The target is a DUF3304 domain-containing protein.

Target sequence: MKHSLLSPLLAGLLLLTGCSQPAAQAGGGGGTIDAINHTKWAINHFSVNHQSGIDIIGPYQGGGGGCCYSVPARWTPGMTVRIDWETGVGYSMDFPGYQDRKKYLAWKKNIDAQKRQHSKTVPVPDYNGQDVCGITVHFLPCDEVKVTTSCYIYGSPAYPIKAPIRMKEPKVCPR

Starting minibinder: MKIEEINVFVGKEDPVKAYVTLKKPGFPPEKLTPEEALEKYKDELSPEDLKIVEDLVRKLKQGPQ

Backbone model:
């Protein structure tokens, strides 16, 4: 899980290449914190092991560029990651602007009342034998979440999460 | 080019943030702020959609009080 193997190997690698490498390669694999939001909700904010991802992700959209997520050189069974996030209203055509303070505050109170906080610890999928390119959090209907460390692009045949970008909330969420 | 979606968010902090998603046949959707959409595509939007984008820009420039 840990280790000090990283020190000699990383020093040798850096010397051989002769150029600066992103910090993501120093820890056995890593990169940015990204997300794909498959739901009708906004993701007002989220974090991965308390590291902030990106400010706001609208419905049915991707987002990214948060720094940073890295994993040990070897995956072991039981590896997990904690995801914290807030869902909110993703569409509000009735935003009144700021000029009428009473209308703005009433609108904001209604929007704020619909925010929900979530926390889940989820498995990190087996990445042994694969390159790791940070982490992508997939927000799914019924406040479910999955992650992948894949370097493939969402939508490509090799990307491990096959959920379509737009998913409906079921009328009744399973348990 | 048409407006496909409009998102208006209240995150952890004010101010309100807004995005418009624009769709042109044969191209992937493009997510922009209202101001970016106006700057880049004002001549490609219908009069109705242009008014929606202009109204959003105006509402957001008022700023929180």
């Amino acid at each position: 899980m840990k280790h000090s193997l990283l020190s000699p190997l990383l020093a040798g690698l850096l010397l051989l290449t002769g150029c600066s490498q992103p910090a993501a390669q120093a820890g056995g694999g890593g990169g940015t914190i990204d997300a794909i939001n498959h739901t009708k909700w906004a993701i007002n904010h989220f974090s991965v092991n308390h590291q902030s991802g990106i400010d706001i992700i609208g419905p049915y959209q991707g987002g990214g560029g948060g720094c940073c997520y890295s994993v040990p050189a070897r995956w072991t069974p039981g590896m997990t990651v904690r995801i914290d996030w807030e869902t909110g209203v993703g569409y509000s055509m009735d935003f009144p602007g700021y000029q009428d303070r009473k209308k703005y505050l009433a609108w904001k109170k209604n929007i704020d009342a619909q925010k929900r906080q979530h926390s889940k610890t989820v498995p990190v999928p087996d990445y042994n034998g694969q390159d790791v390119c940070g982490i992508t959090v997939h927000f799914l209907p019924c406040d479910e979440v999955k992650v992948t460390t894949s370097c493939y692009i969402y939508g490509s045949p090799a990307y491990p999460i096959k959920a379509p970008i737009r998913m409906k909330e079921p009328k009744v969420c399973p348990r | 080019m048409k407006i496909e979606e409009i998102n208006v968010f209240v995150g952890k902090e004010d101010p309100v943030k807004a995005y418009v998603t624009l769709k042109k046949p044969g191209f992937p959707p493009e997510k922009l702020t209202p101001e970016e959409a106006l700057e880049k595509y004002k001549d490609e939007l219908s009069p109705e959609d242009l008014k929606i984008v202009e109204d959003l820009v105006r509402k957001l420039k008022q700023g929180p009080q």

All structures and binding outcomes here are computed predictions, not measurements.

## Variant 1: V10->I

The starting design is the first incumbent, or best design so far. It has no reliable docked position, so the contacts of its loop residue V10 are unknown. Does V10->I hurt binding?

Result: No, predicted binding is essentially unchanged, and the incumbent stays. I10 settles against target S92 and W107, but with no clear advantage.

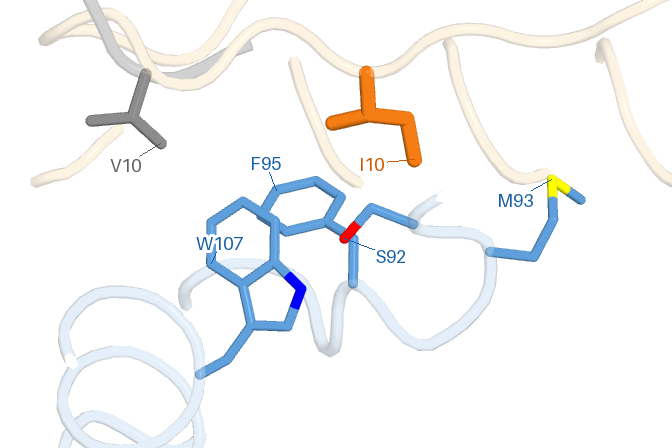
V10->I near target S92, M93, F95 and W107, with the old binder laid onto the new pose (old side chain gray, new orange, target residues blue). In every panel, a dashed line is a polar contact in that particular model; the text follows the consensus of the predictions, so the two can differ.

## Variant 2: K59->V

K59 lies in the binder's second helix, its contacts also unknown. Would K59->V be preferred over the incumbent?

Result: No, the incumbent is predicted to bind better. Neither design docks convincingly, so contacts cannot explain the difference.

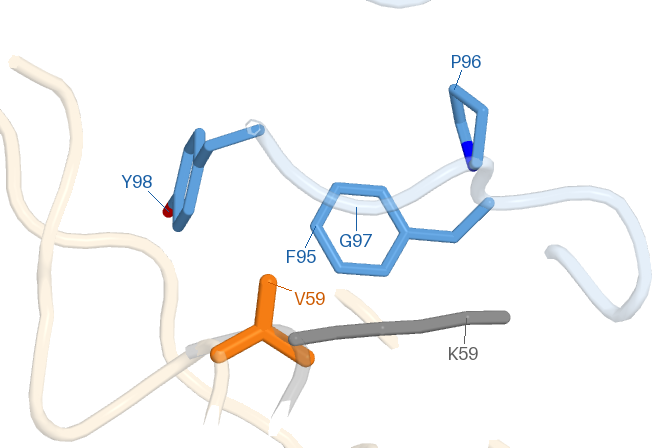
K59->V with target F95, P96, G97 and Y98.

## Variant 3: I6->L

I6, in the binder's first strand, has no assignable partners. Which binds more strongly, I6->L or the incumbent?

Result: Neither; they look equivalent in the prediction. Moving the side chain's branch point leaves the binder's placement uncertain, and I6 stays.

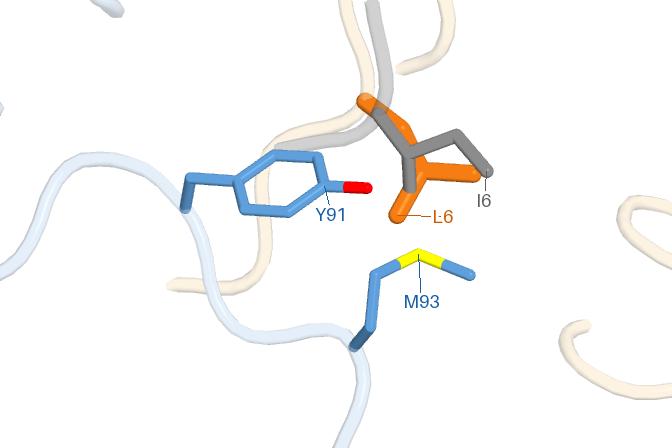
I6->L with target Y91 and M93.

## Variant 4: I6->T

Threonine at the same strand position branches like isoleucine but is smaller and more polar. What happens to binding with I6->T?

Result: Predicted binding is roughly unchanged. There is still no dependable pose, and the incumbent remains.

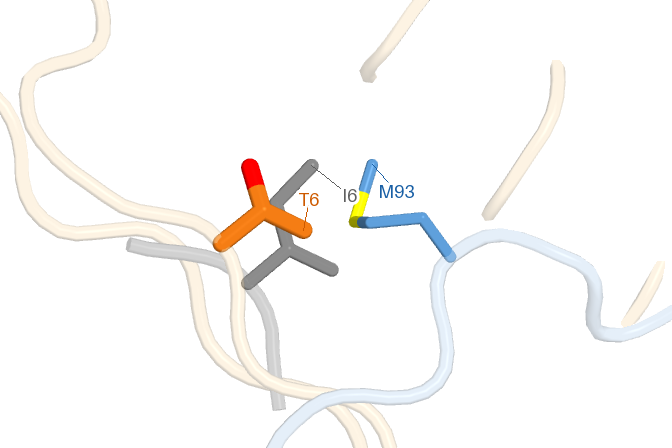
I6->T with target M93.

## Variant 5: V10->L

Leucine reaches farther than the binder's loop residue V10, whose partners remain unknown. Is binding stronger or weaker with V10->L?

Result: Stronger, as modelled, and this becomes the incumbent. L10 nestles against W107, K108 and I111 on a target helix. Since the equally large isoleucine brings no gain, shape probably matters: leucine branches farther from the backbone and may fit this patch better.

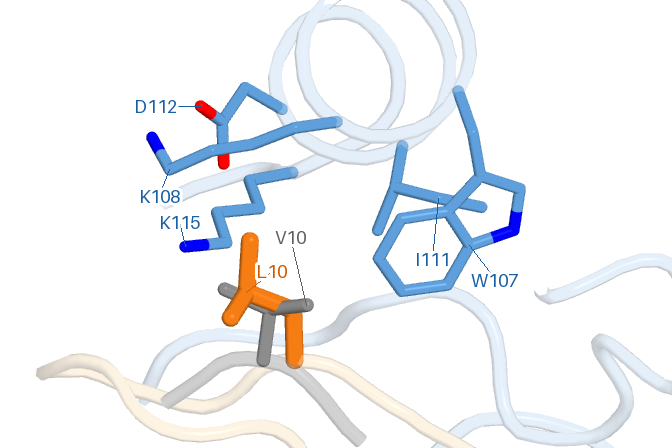
V10->L with target W107, K108, I111, D112 and K115.

## Variant 6: I6->A + K17->I

Binder I6 now rests on target M93, and K17, in the binder's second strand, on target I56. Does I6->A + K17->I give tighter, looser or the same binding?

Result: Tighter, by prediction, and both mutations are carried forward. Each position keeps its partner, while binder V8 shifts its packing from target S92 to M93 and binder Q62 leaves target Q99. Isoleucine may suit the nonpolar I56, and alanine may make room around M93, but neither mutation can be credited alone.

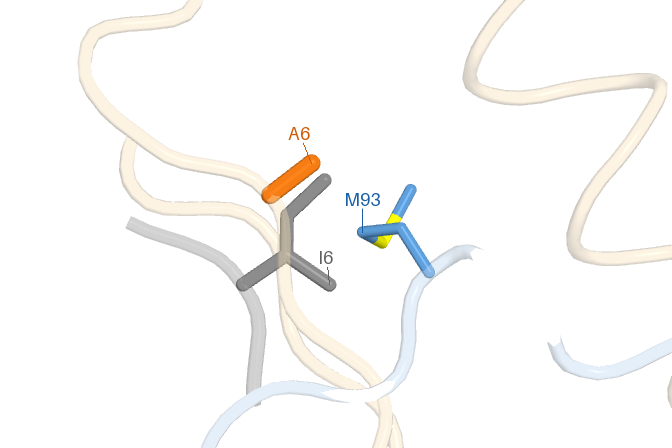
I6->A with target M93.

## Variant 7: K31->S

K31, in the binder's third strand, hydrogen-bonds to target Q61. Does K31->S hurt binding?

Result: Yes, predicted binding suffers greatly, so K31 stays. S31 still bonds to Q61, and binder Q62 gains contacts with target Q99, but the backbone bond between binder K59 and target Y98 disappears. The shorter side chain may shift the binder, though the local contacts do not explain so large a loss.

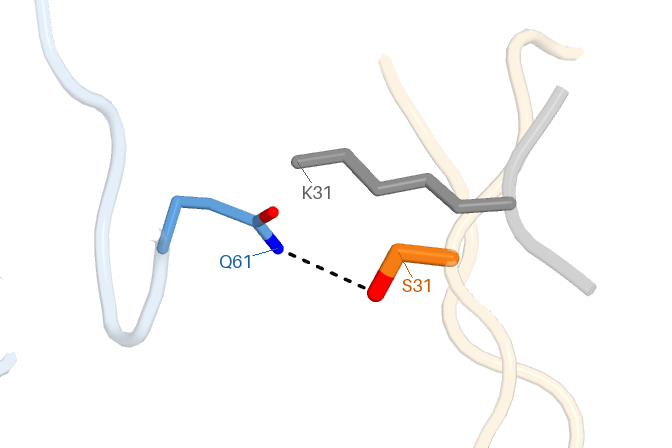
K31->S with target Q61.

## Variant 8: G11->E + Q65->Y

In the binder's loops, G11 grazes target N44, I56 and K115, while Q65 makes no lasting contact. Would G11->E + Q65->Y be preferred over the incumbent?

Result: No, the incumbent is expected to bind far better. The variant loses its defined pose. Glutamate may crowd the space beside G11, but the two effects cannot be separated.

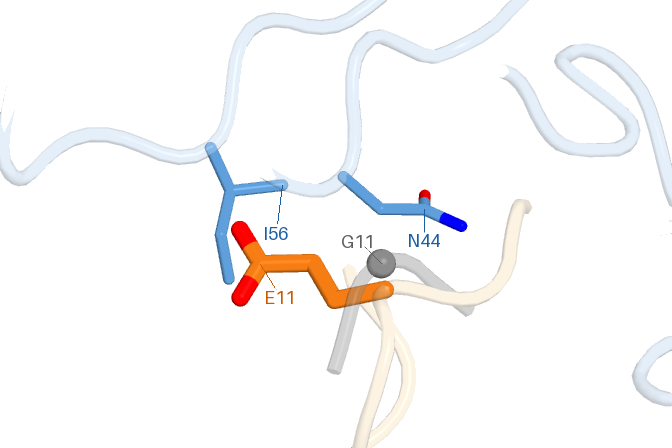
G11->E laid onto the earlier design's pose, with target N44 and I56.

## Variant 9: K59->D

Binder K59 lies along target F95, P96 and G97, hydrogen-bonds to the F95 backbone, and pairs its own backbone with that of target Y98. Which binds more strongly, K59->D or the incumbent?

Result: The incumbent, by a wide predicted margin. No reliable pose remains. Aspartate probably fails because it is too short to cover this target loop and cannot donate a hydrogen bond to a backbone carbonyl.

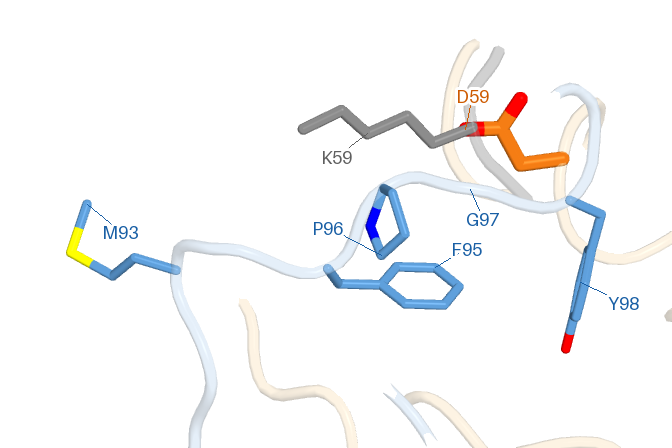
K59->D with target M93, F95, P96, G97 and Y98.

## Variant 10: G11->T

Binder G11 only brushes target N44, I56 and K115. What happens to binding with G11->T alone?

Result: Computed binding gets much weaker, and glycine stays. T11 packs against target I56 and binder V8 reaches target W107, but binder E5 and N7 lose their hold on target Y91. The loop may need glycine's small size or backbone freedom to keep the first strand seated.

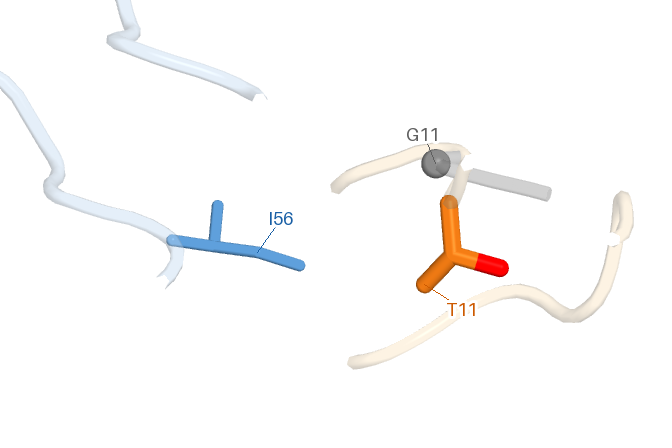
G11->T with target I56, the old binder laid onto the new pose.

## Variant 11: G11->S + K61->L

Like G11, the binder's loop residue K61 meets the target only lightly, in this case at Y98. Is binding stronger or weaker with G11->S + K61->L?

Result: Far weaker in the prediction, with no settled pose, so neither mutation is kept. This fits a need for glycine at position 11, although K61->L could also be responsible.

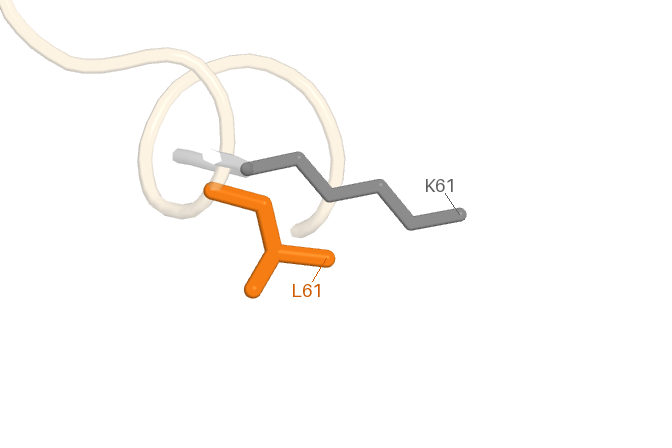
K61->L laid onto the earlier design's pose, with no target residue close enough to draw.

## Variant 12: L56->F

L56, in the binder's second helix, leans on target M93. What is the verdict on L56->F: tighter, looser or the same?

Result: Much looser, as modelled, and L56 stays. F56 meets target F95 instead. Binder Q62 gains target Q99, but binder E5 and F9 lose target Y91 and G90, respectively. The bulkier ring seems to displace the first strand.

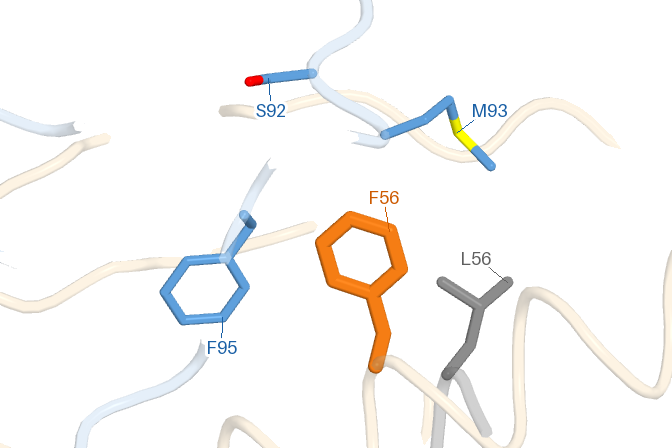
L56->F with target S92, M93 and F95.

## Variant 13: K59->L + P64->L

Binder K59 grips the target loop from F95 to Y98, whereas P64, in the binder's tail, has no consistent partner. Does K59->L + P64->L hurt binding?

Result: Yes, predicted binding drops sharply, and the incumbent stands. The variant cannot be placed reliably. Like valine and aspartate, leucine lacks lysine's reach and amino group, a plausible cause, though P64->L may contribute.

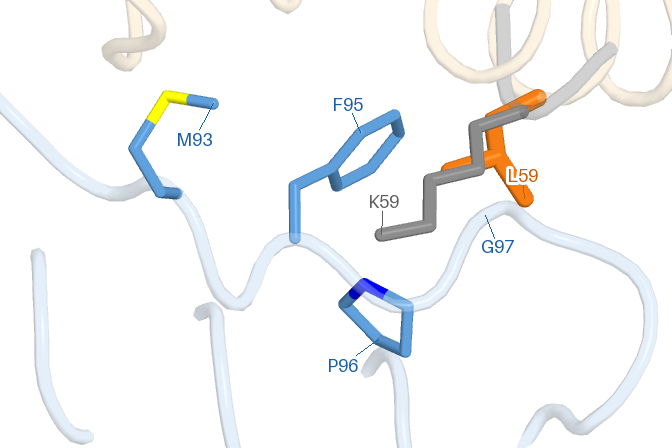
K59->L with target M93, F95, P96 and G97.

## Variant 14: A6->D

Binder A6 sits against target M93. Would A6->D be preferred over the incumbent?

Result: No, the incumbent is predicted to bind much better. The variant has no clear docked position. Of the residues tried here, only aspartate is charged, and placing a charge against methionine is probably costly.

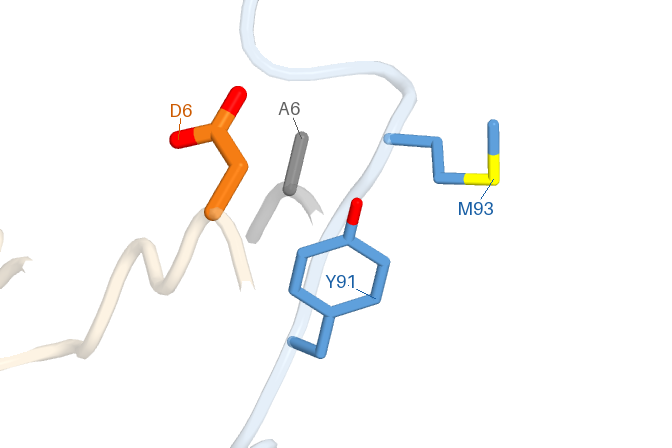
A6->D with target Y91 and M93.

## Variant 15: K61->V + Q65->L

In the binder's tail, K61 skims target Y98 and Q65 has no stable contact. Which binds more strongly, K61->V + Q65->L or the incumbent?

Result: The incumbent is far stronger in the prediction. The variant no longer docks convincingly, and the sparse original contacts do not reveal why, or which mutation matters.

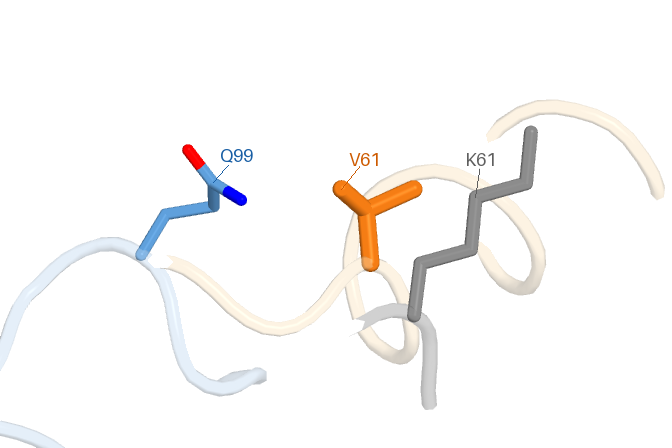
K61->V with target Q99.

## Variant 16: V16->W

The binder's loop residue V16 tucks among target F95, Y98 and W107, and its backbone hydrogen-bonds to Y98. What happens to binding with V16->W?

Result: Modelled binding gets far weaker, and V16 stays. The defined pose is lost, most likely because tryptophan is too large for this aromatic pocket.

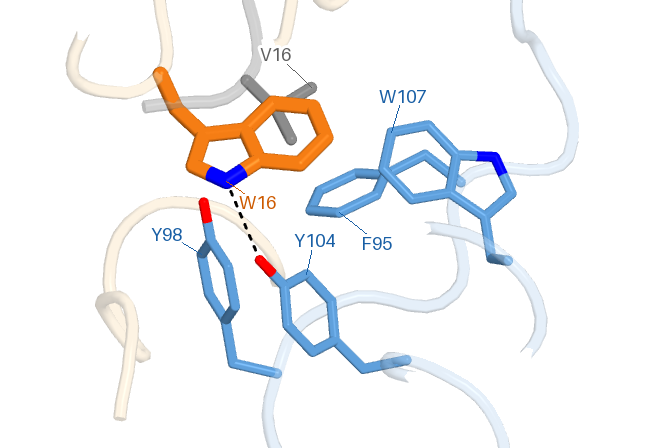
V16->W with target F95, Y98, Y104 and W107.

## Variant 17: V16->I

Isoleucine adds just one carbon to binder V16, among the same three target rings. Is binding stronger or weaker with V16->I?

Result: Much weaker, by prediction, so valine stays again. I16 touches all three rings, but binder V8 loses target M93 and binder K59 loses its backbone bond to target Y98. Binder D14 gains a salt bridge to target K108 while nearing the like-charged target D112. Even slight extra bulk appears to unseat neighbouring contacts.

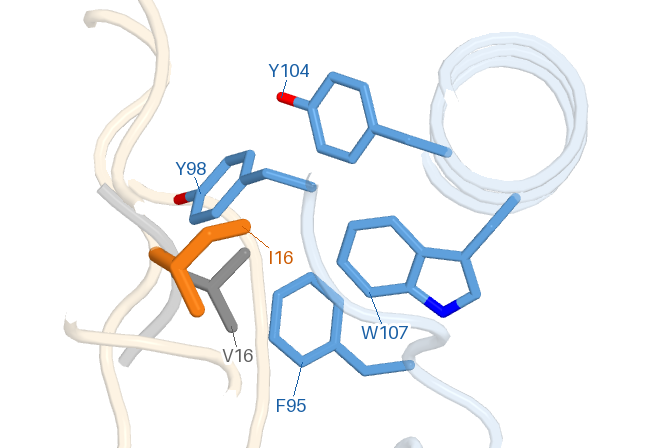
V16->I with target F95, Y98, Y104 and W107.

## Variant 18: K12->S

The binder's loop residue K12 makes only glancing contact with target N44 and I56. Does K12->S give tighter, looser or the same binding?

Result: Tighter, as computed, and the mutation is kept. S12 packs against target N44. The backbones of binder R58 and K61 gain hydrogen bonds to target Q99, and binder Q62 meets target Y98. Binder E5 stops packing against target Y91 but keeps its hydrogen bond. The smaller side chain may let the binder settle more closely.

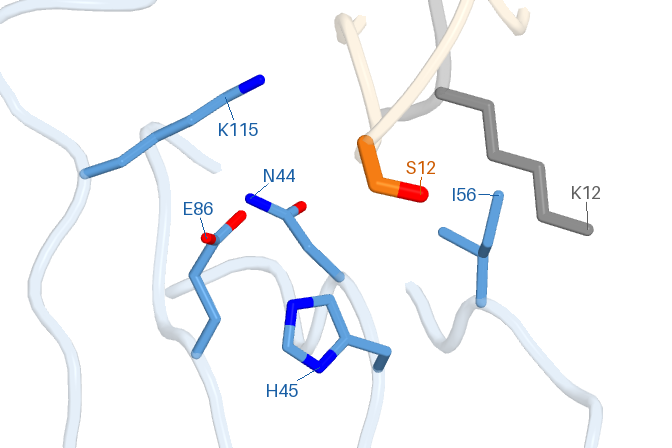
K12->S with target N44, H45, I56, E86 and K115.

## What the target wants

The best design overall carries I6->A + V10->L + K12->S + K17->I. It is predicted to bind far better than the start, through a confidently modelled interface.

Final sequence: MKIEEANVFLGSEDPVIAYVTLKKPGFPPEKLTPEEALEKYKDELSPEDLKIVEDLVRKLKQGPQ

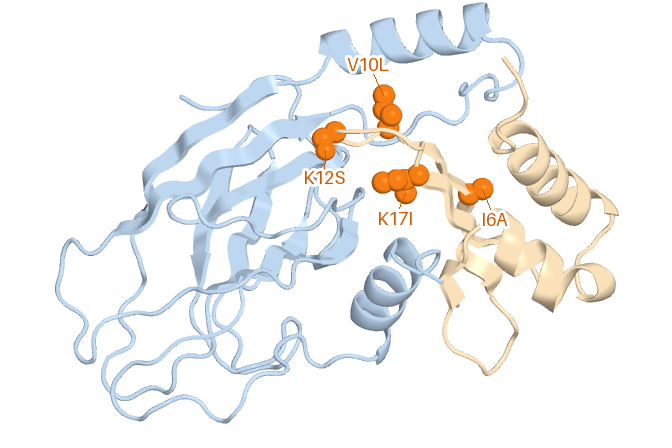
The final complex, with the target pale blue, the binder pale orange and side chains that differ from the start as orange spheres.

The predictions favor closely sized nonpolar side chains on the target's hydrophobic surface: leucine at binder position 10 against target W107 and I111, valine at 16 among target F95, Y98 and W107, and leucine at 56 on target M93. Binder V8, F9 and L60 extend this packing. Alanine at 6 and isoleucine at 17 are favored as a pair.

Around that core, the predictions favor lysine at binder position 59, running along the target loop from F95 to Q99, and lysine at 31, reaching target Q61. The binder's first strand adds hydrogen bonds to target G90, Y91 and S92, and the loop after it fares best with glycine at 11 and a small serine at 12.

They argue against extra bulk at binder positions 11, 16 and 56, aspartate at 6, shorter replacements for K31 or K59, and the tested combinations that make the tail more hydrophobic. A mutation can keep its local contacts and still weaken predicted binding, so each side chain should be judged by how well the whole interface stays seated.